# Substitutions in a minibinder designed against a protein-glutamate O-methyltransferase

The target was a protein-glutamate O-methyltransferase from Rhizobiaceae, or possibly one domain of it.

Target sequence: HIARRSSAWLCRSRPGAAARRDMLSHLTTNFTRFFRENHHFEHLKTDVLPGLIARAKNGGRVRIWSAACSDGQEPYSIALTVLSLLPNAADYDFRILATDIDPKILALARAGAYDATALETVNPAMRKQWFSEVEAGGRRKWQVDDRVKRLITFNELNLMAQWPIKGPFDVIFCRNVVIYFDEPTQMKIWSRFAGVLDNGGHLYIGHSERVSGDAKALFDNIGITTYRHTGKFHGGRA

Starting binder sequence: QSSSKETVEEALELIREKLPELFDESPEDELPYKIARLTRKFIKENKFSEEEAYEFRDEVRELLKEFYRRRREQ

The predicted pose of the binder on its target:
Amino acid sequence: HIARRSSAWLCRSRPGAAARRDMLSHLTTNFTRFFRENHHFEHLKTDVLPGLIARAKNGGRVRIWSAACSDGQEPYSIALTVLSLLPNAADYDFRILATDIDPKILALARAGAYDATALETVNPAMRKQWFSEVEAGGRRKWQVDDRVKRLITFNELNLMAQWPIKGPFDVIFCRNVVIYFDEPTQMKIWSRFAGVLDNGGHLYIGHSERVSGDAKALFDNIGITTYRHTGKFHGGRA
Amino acid sequence: QSSSKETVEEALELIREKLPELFDESPEDELPYKIARLTRKFIKENKFSEEEAYEFRDEVRELLKEFYRRRREQ
Repeated sequence: HIARRSSAWLCRSRPGAAARRDMLSHLTTNFTRFFRENHHFEHLKTDVLPGLIARAKNGGRVRIWSAACSDGQEPYSIALTVLSLLPNAADYDFRILATDIDPKILALARAGAYDATALETVNPAMRKQWFSEVEAGGRRKWQVDDRVKRLITFNELNLMAQWPIKGPFDVIFCRNVVIYFDEPTQMKIWSRFAGVLDNGGHLYIGHSERVSGDAKALFDNIGITTYRHTGKFHGGRA
Repeated sequence: QSSSKETVEEALELIREKLPELFDESPEDELPYKIARLTRKFIKENKFSEEEAYEFRDEVRELLKEFYRRRREQ
């Protein structure tokens, strides 16, 4: 697992692995937008969150995992969806775990400052309520309010490594990263998600992905790239 | 529309040219993440529509099958 030299194809000369990773993280941050594949957030809002919010209001716990969060736009989109239904969600046992492999992109995600173009998909009222204009790195940006950040914990996690988390989660997002793994690893990852997802919990994946392998028996495909855990072979809930 | 179609094919060829080095140099547990970032970079820079981005990701996945197969057989 020792790092190798970076490829010249990404940059002009061949910078070291750390420098190349910095460049890749920066470019990746600039390329994502809020509410990508919006049908997931609509389904979350209308079909999933009402029951979870009722549970939280009755003293229960809610856990959502954004399992390849990149620069943070996905977990913040999840948080904004929650806050649209429960503005004081942070007062409840309601948590979003956001993970990625790259510590530098996680630092950008924690900072939560985005160019105006990234917020084009955020309606003006939501932007006014949950973002403020700041200057970061010599440029005008929009920063996520601390009230939104309180819902999210950002941690480093490699999907191919042992996971230091046990769940159960009520919702998992893992979009547009697993498609690039070899097929046996993809099958393992889907099964591992089933192992940490609560009975009846939901898995959202990218539009070019599908649950495959033994995990197919553990999920119902209930919409476009939208899956619900069947409850069979679930590892239990505390 | 026509320039977007050519851009998908050109971007795919560029990824094909880079994959051997990525597979050789990247740790196995980092490689898929690097490919994901590169794919997103091409989608943004070339302003792919949602349909073009979907096509591009599918084509990258098909390319990757060949590269993973070769690694397994070596």

All structures and changes in binding were computational predictions, and none was checked by experiment.

## 1. Tyr54→Asn

Tyr54→Asn, in the binder's third helix, improved predicted binding. Both side chains rested against target His207, but the binder shifted its position. The smaller polar residue may have fitted more easily beside the histidine, although the contacts did not establish a cause. This variant became the working design.

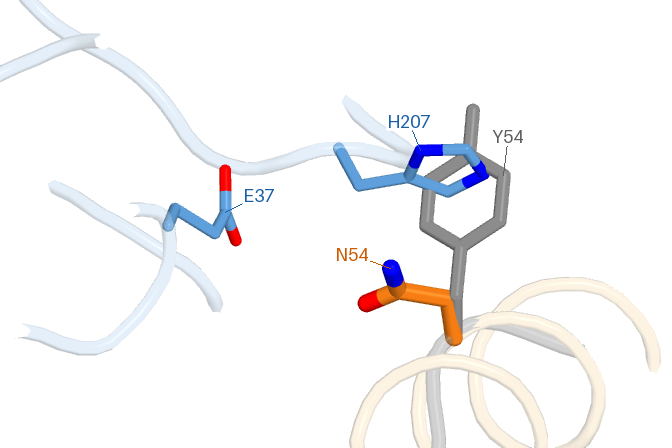
Tyr54→Asn with the old binder overlaid on the new pose, showing the old side chain in gray, the new one in orange, and target Glu37 and His207 in blue. Here and below, any dashes link polar atoms that lie close in one sampled model; a bond that most other predictions lack is treated as absent in the text.

## 2. Ala36→Arg

Ala36→Arg, in the second helix, was predicted to be tolerated. Arginine kept alanine's contact with target Tyr180, reached target Val177 and formed a salt bridge with target Asp100. As the pose shifted, binder Asp58 also gained a hydrogen bond to target His207. The cost of confining a long, charged side chain may have offset these additions. Alanine was retained.

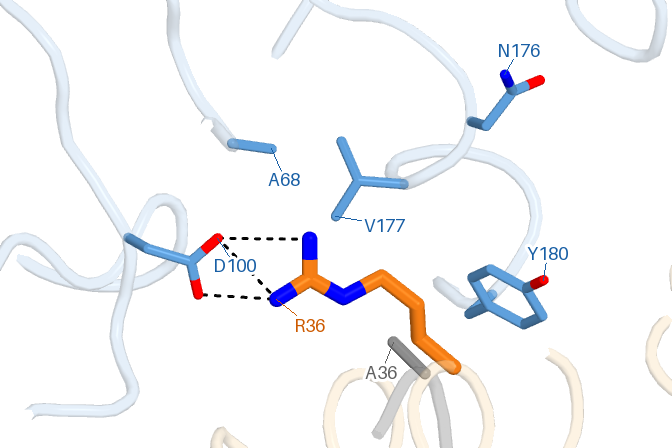
Ala36→Arg among target Ala68, Asp100, Asn176, Val177 and Tyr180.

## 3. Glu28→Ile

The Glu28→Ile variant, altered in the loop before the second helix, came out far behind in the prediction. Glutamate had only grazed target Met160, yet with isoleucine the binder could not be placed reliably. So marginal a contact did not explain the result. The branched, hydrophobic residue may have disturbed the loop, and it was not kept.

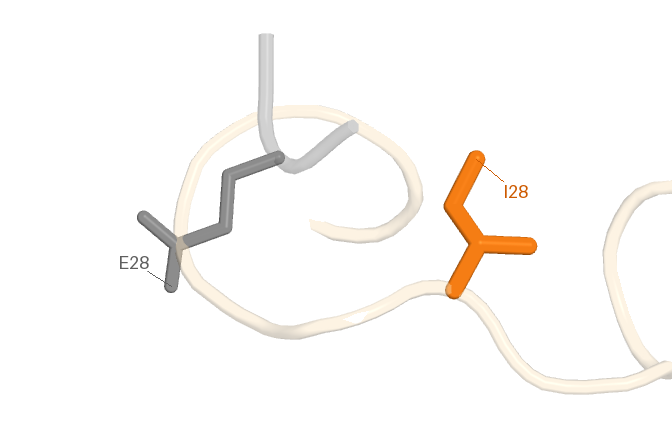
Glu28→Ile, with the variant overlaid on the earlier design's pose.

## 4. Glu52→Leu

Predicted binding was greatly reduced by Glu52→Leu in the third helix. Neither residue touched the target consistently, so the effect was presumably indirect. The binder moved, and its Arg40 gained a salt bridge with target Asp71. However, binder Asp29 lost its backbone hydrogen bond to target Asn158, and binder Tyr68 parted from target Phe181. The variant was discarded.

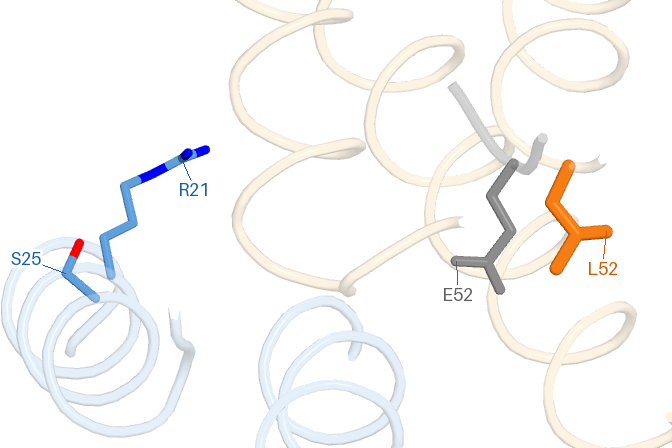
Glu52→Leu with target Arg21 and Ser25.

## 5. Lys41→Leu

Lys41→Leu, in the second helix, was predicted to be severely damaging. Lysine had no stable partner, whereas leucine met target Leu10, Leu27 and Phe31. In the altered pose, binder Arg37 switched its salt bridge from target Asp102 to Asp100, binder Thr39 left target Tyr180, and the backbone of binder Asp29 lost its bond to target Asn158. The new hydrophobic patch may have drawn the binder away from more useful interactions. Lysine stayed.

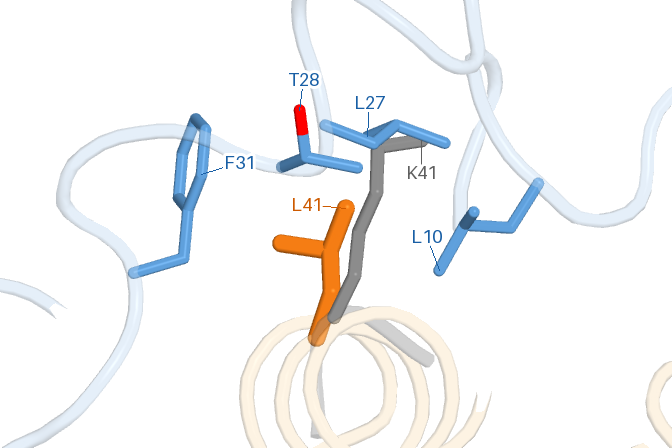
Lys41→Leu with target Leu10, Leu27, Thr28 and Phe31, the old binder overlaid on the new pose.

## 6. Lys5→Arg

Lys5→Arg, in the first helix, left predicted binding essentially unchanged. Lysine had brushed target Ala8 and Arg12, while arginine found no lasting contact in the shifted pose. This was consistent with a charge-preserving exchange at the periphery, and the working design remained as it was.

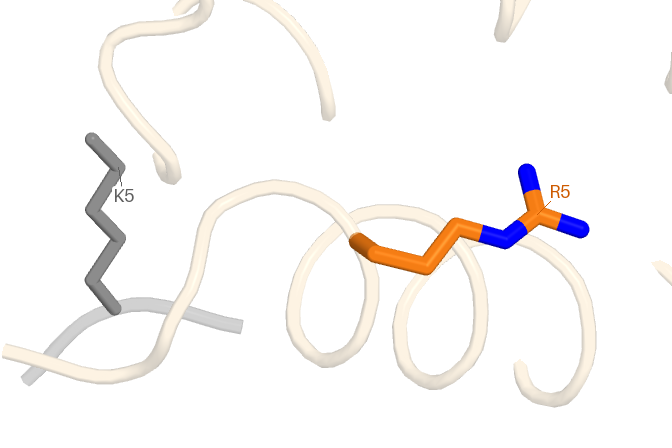
Lys5→Arg, with the old binder overlaid on the new pose.

## 7. Asp29→Asn

Asp29→Asn, in the loop before the second helix, sharply reduced predicted binding. Asparagine still lay against target Met160, but the pose changed and the backbone hydrogen bond to target Asn158 disappeared. Because the two residues are nearly the same size, aspartate's charge or hydrogen-bonding pattern probably helped position the loop. Aspartate was retained.

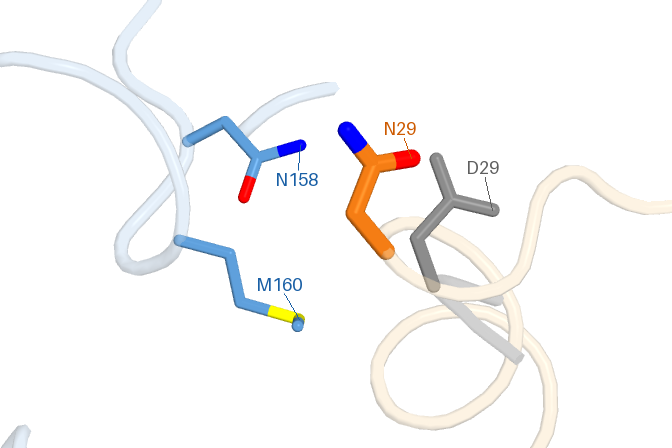
Asp29→Asn beside target Asn158 and Met160.

## 8. Ile43→Met

Ile43→Met, in the second helix, was predicted to be advantageous. Isoleucine had made no persistent contact, whereas methionine reached target Phe31. In the adjusted pose, binder Ala53 also met Phe31, binder Phe48 formed a backbone-to-backbone hydrogen bond with it, and binder Arg57 gained a hydrogen bond to target Asn176. Methionine's longer, flexible side chain suits aromatic rings and may have helped the binder settle around Phe31. The substitution joined Asn54 in the working design.

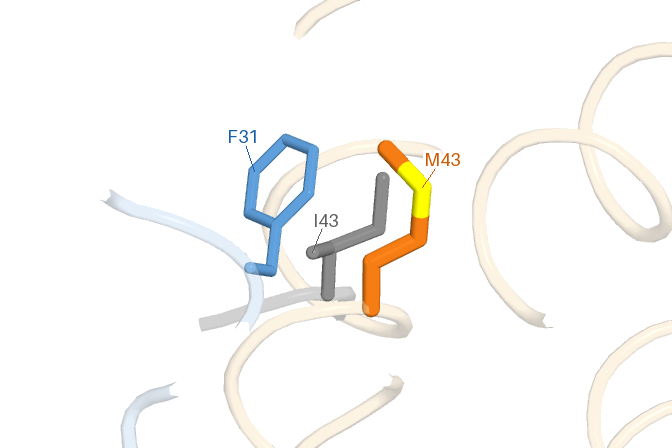
Ile43→Met beside target Phe31.

## 9. Arg37→Lys

The Arg37→Lys variant, altered in the second helix, came out about level in the prediction. Arginine's salt bridge with target Asp102 gave way to a glancing contact, while binder Glu50 gained contact with target Arg36. Either the bridge contributed little, as is common near solvent, or the new contact compensated. The substitution was not carried forward.

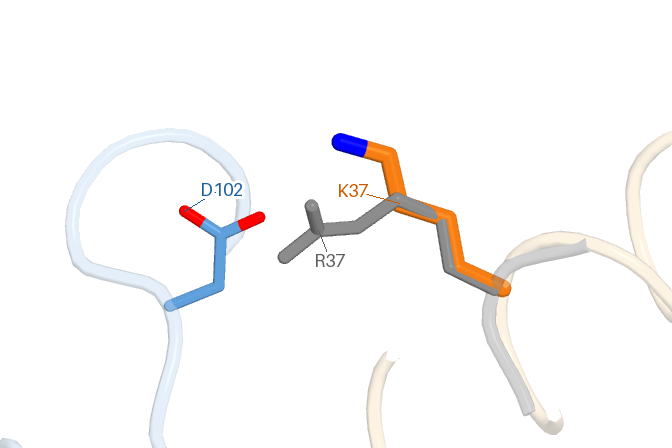
Arg37→Lys beside target Asp102.

## 10. Tyr68→Arg

Tyr68→Arg, in the third helix, put the variant far behind in the prediction. Tyrosine had hydrogen-bonded to the backbone of target Tyr180 and lain against target Phe181 and Asp182. Arginine maintained none of this. The binder shifted, separating its Pro32, Tyr33 and Thr39 from target Met160, Phe181 and Tyr180, respectively. The ring and hydroxyl thus appeared to anchor this end of the interface, and tyrosine was kept.

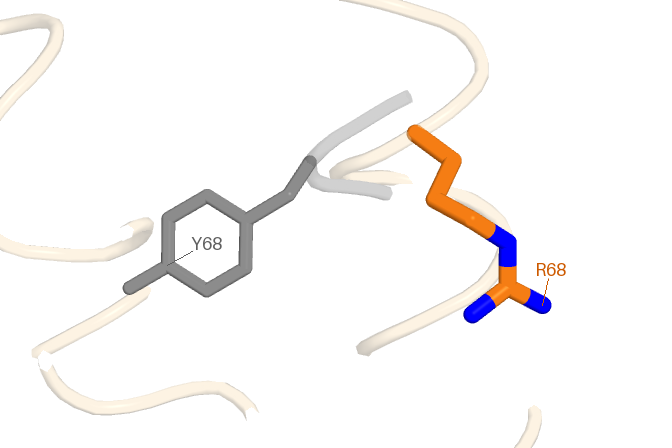
Tyr68→Arg, with the old binder overlaid on the new pose.

## 11. Thr39→Val

Predicted binding was about the same after Thr39→Val in the second helix. Valine, similar in shape to threonine, preserved the contact with target Tyr180, suggesting that the hydroxyl was dispensable. The pose shifted and binder Arg57 lost its hydrogen bond to target Asn176 without evident net cost. The working design kept threonine.

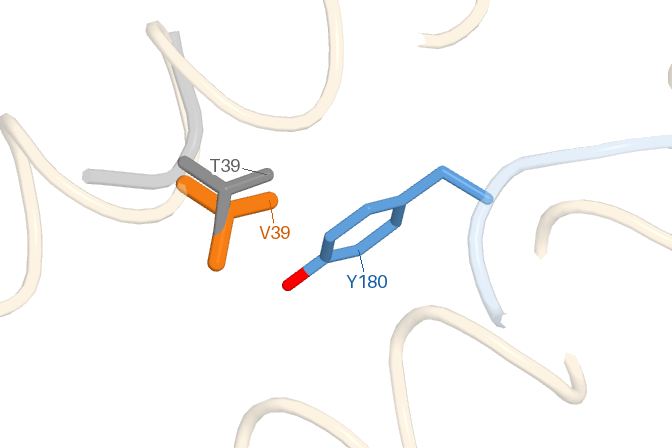
Thr39→Val beside target Tyr180.

## 12. Arg57→Tyr

Arg57→Tyr, in the third helix, reduced predicted binding. Arginine had hydrogen-bonded to target Asn176 despite lying near the positive charge of target Arg36. Tyrosine removed that potential repulsion and touched target Asn176 and Ile179, but lacked the bond. In the new pose, binder Asn54 gained a hydrogen bond to target Arg36, and binder Asp58 gained bonds to target His207 and Ser208. Meanwhile, binder Tyr33 and Lys44 lost contact with target Val177 and Thr32, respectively. Accommodating the rigid ring may have cost more in packing than the new bonds returned. Arginine was retained.

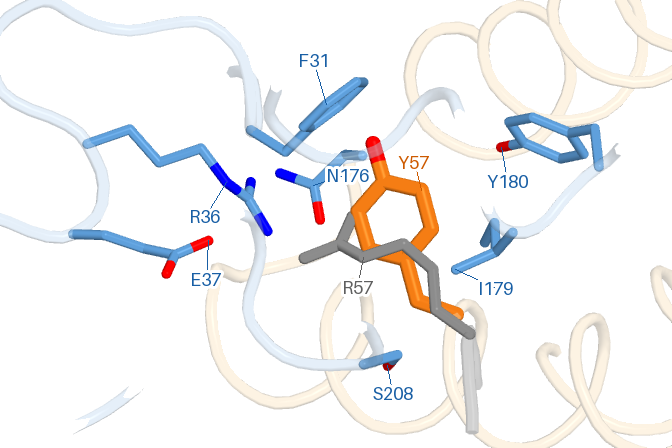
Arg57→Tyr among target residues including Arg36, Asn176, Ile179 and Ser208.

## 13. Phe48→Ser

Phe48→Ser, in the loop between the second and third helices, was predicted to be highly damaging. Phenylalanine had shared a backbone hydrogen bond with target Phe31, and the variant yielded no dependable binding arrangement. Serine can in principle make the same bond, so the aromatic side chain may have been needed to hold the loop in shape. The variant was dropped.

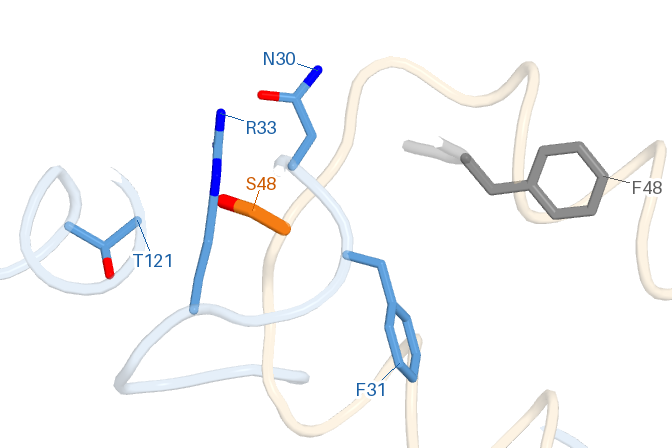
Phe48→Ser overlaid on the earlier design's pose, with target Asn30, Phe31, Arg33 and Thr121.

## 14. Tyr33→Lys

With Tyr33→Lys in the second helix, predicted binding was greatly reduced. Tyrosine had nestled among target Ile101, Asn158, Val177 and Phe181, hydrogen-bonding to Asn158 and the backbone of target Leu159. The variant's placement was uncertain. A flexible, charged side chain was probably a poor match for this largely hydrophobic pocket, and tyrosine stayed.

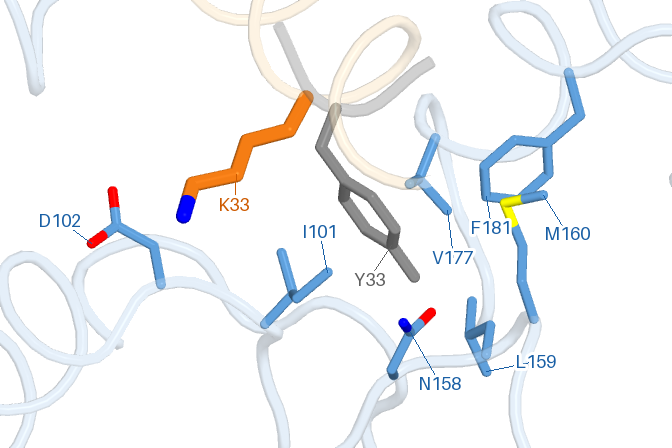
Tyr33→Lys with target residues including Ile101, Asn158, Leu159, Val177 and Phe181.

## 15. Ser49→Thr

Ser49→Thr, in the loop before the third helix, was predicted to be tolerated. Serine had no regular target contact, and threonine only skimmed target Phe31, so the extra methyl group apparently added little. The binder moved, and its Arg57 lost the hydrogen bond to target Asn176. Serine was retained.

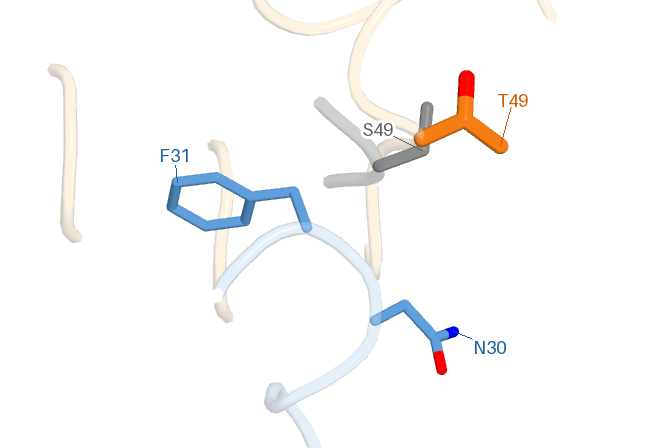
Ser49→Thr beside target Asn30 and Phe31.

## 16. Glu6→Met

The Glu6→Met variant, altered in the first helix, came out far behind in the prediction. Glutamate had not engaged the target consistently. Methionine reached target Met23 in a changed pose, while binder Lys44 lost contact with target Thr32. The added hydrophobic residue may have encouraged a poorer orientation, although these contacts did not explain the size of the loss. It was not adopted.

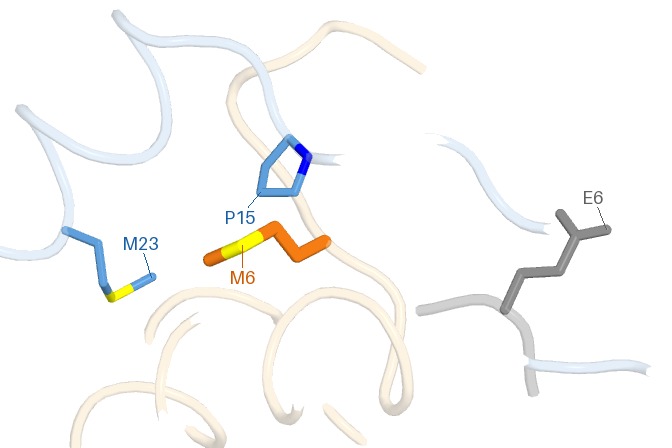
Glu6→Met with target Pro15 and Met23, the old binder overlaid on the new pose.

## Final design and what the predictions favored

The best design combined Tyr54→Asn and Ile43→Met. Its predicted binding was improved over the start, and its interface was modelled with confidence.

Final binder sequence: QSSSKETVEEALELIREKLPELFDESPEDELPYKIARLTRKFMKENKFSEEEANEFRDEVRELLKEFYRRRREQ

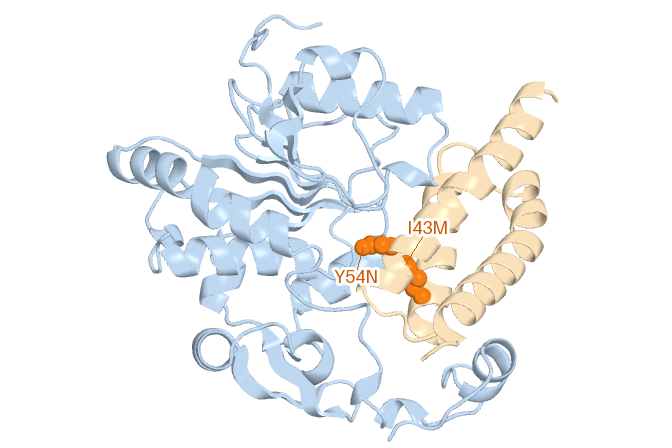
The final complex, with the target in pale blue, the binder in pale orange and the side chains changed by Tyr54→Asn and Ile43→Met as orange spheres.

The predictions favored tyrosines at binder positions 33 and 68, each pairing ring contact around target Phe181 with a hydrogen bond to the target backbone. Binder Pro32, Ile35, Ala36, Thr39, Val60 and Leu64 formed a mostly nonpolar surface around target Tyr180, with arginine tolerated at 36 and valine at 39. Near target Phe31, the preferred binder residues were a flexible methionine at 43 and phenylalanine at 48. Elsewhere on the binder, the smaller asparagine was favored over tyrosine at 54, aspartate over asparagine at 29, and arginine over tyrosine at 57. Conservative exchanges at 5, 37 and 49 made little difference.

The predictions argued against replacing either interface tyrosine with a positively charged residue, or putting hydrophobic residues in place of binder Glu6, Glu28, Lys41 or Glu52, even though these had little or no target contact. Overall, they favored added hydrophobic contact at target Phe31 when it left the interactions around target Asn158, Tyr180 and Phe181 intact.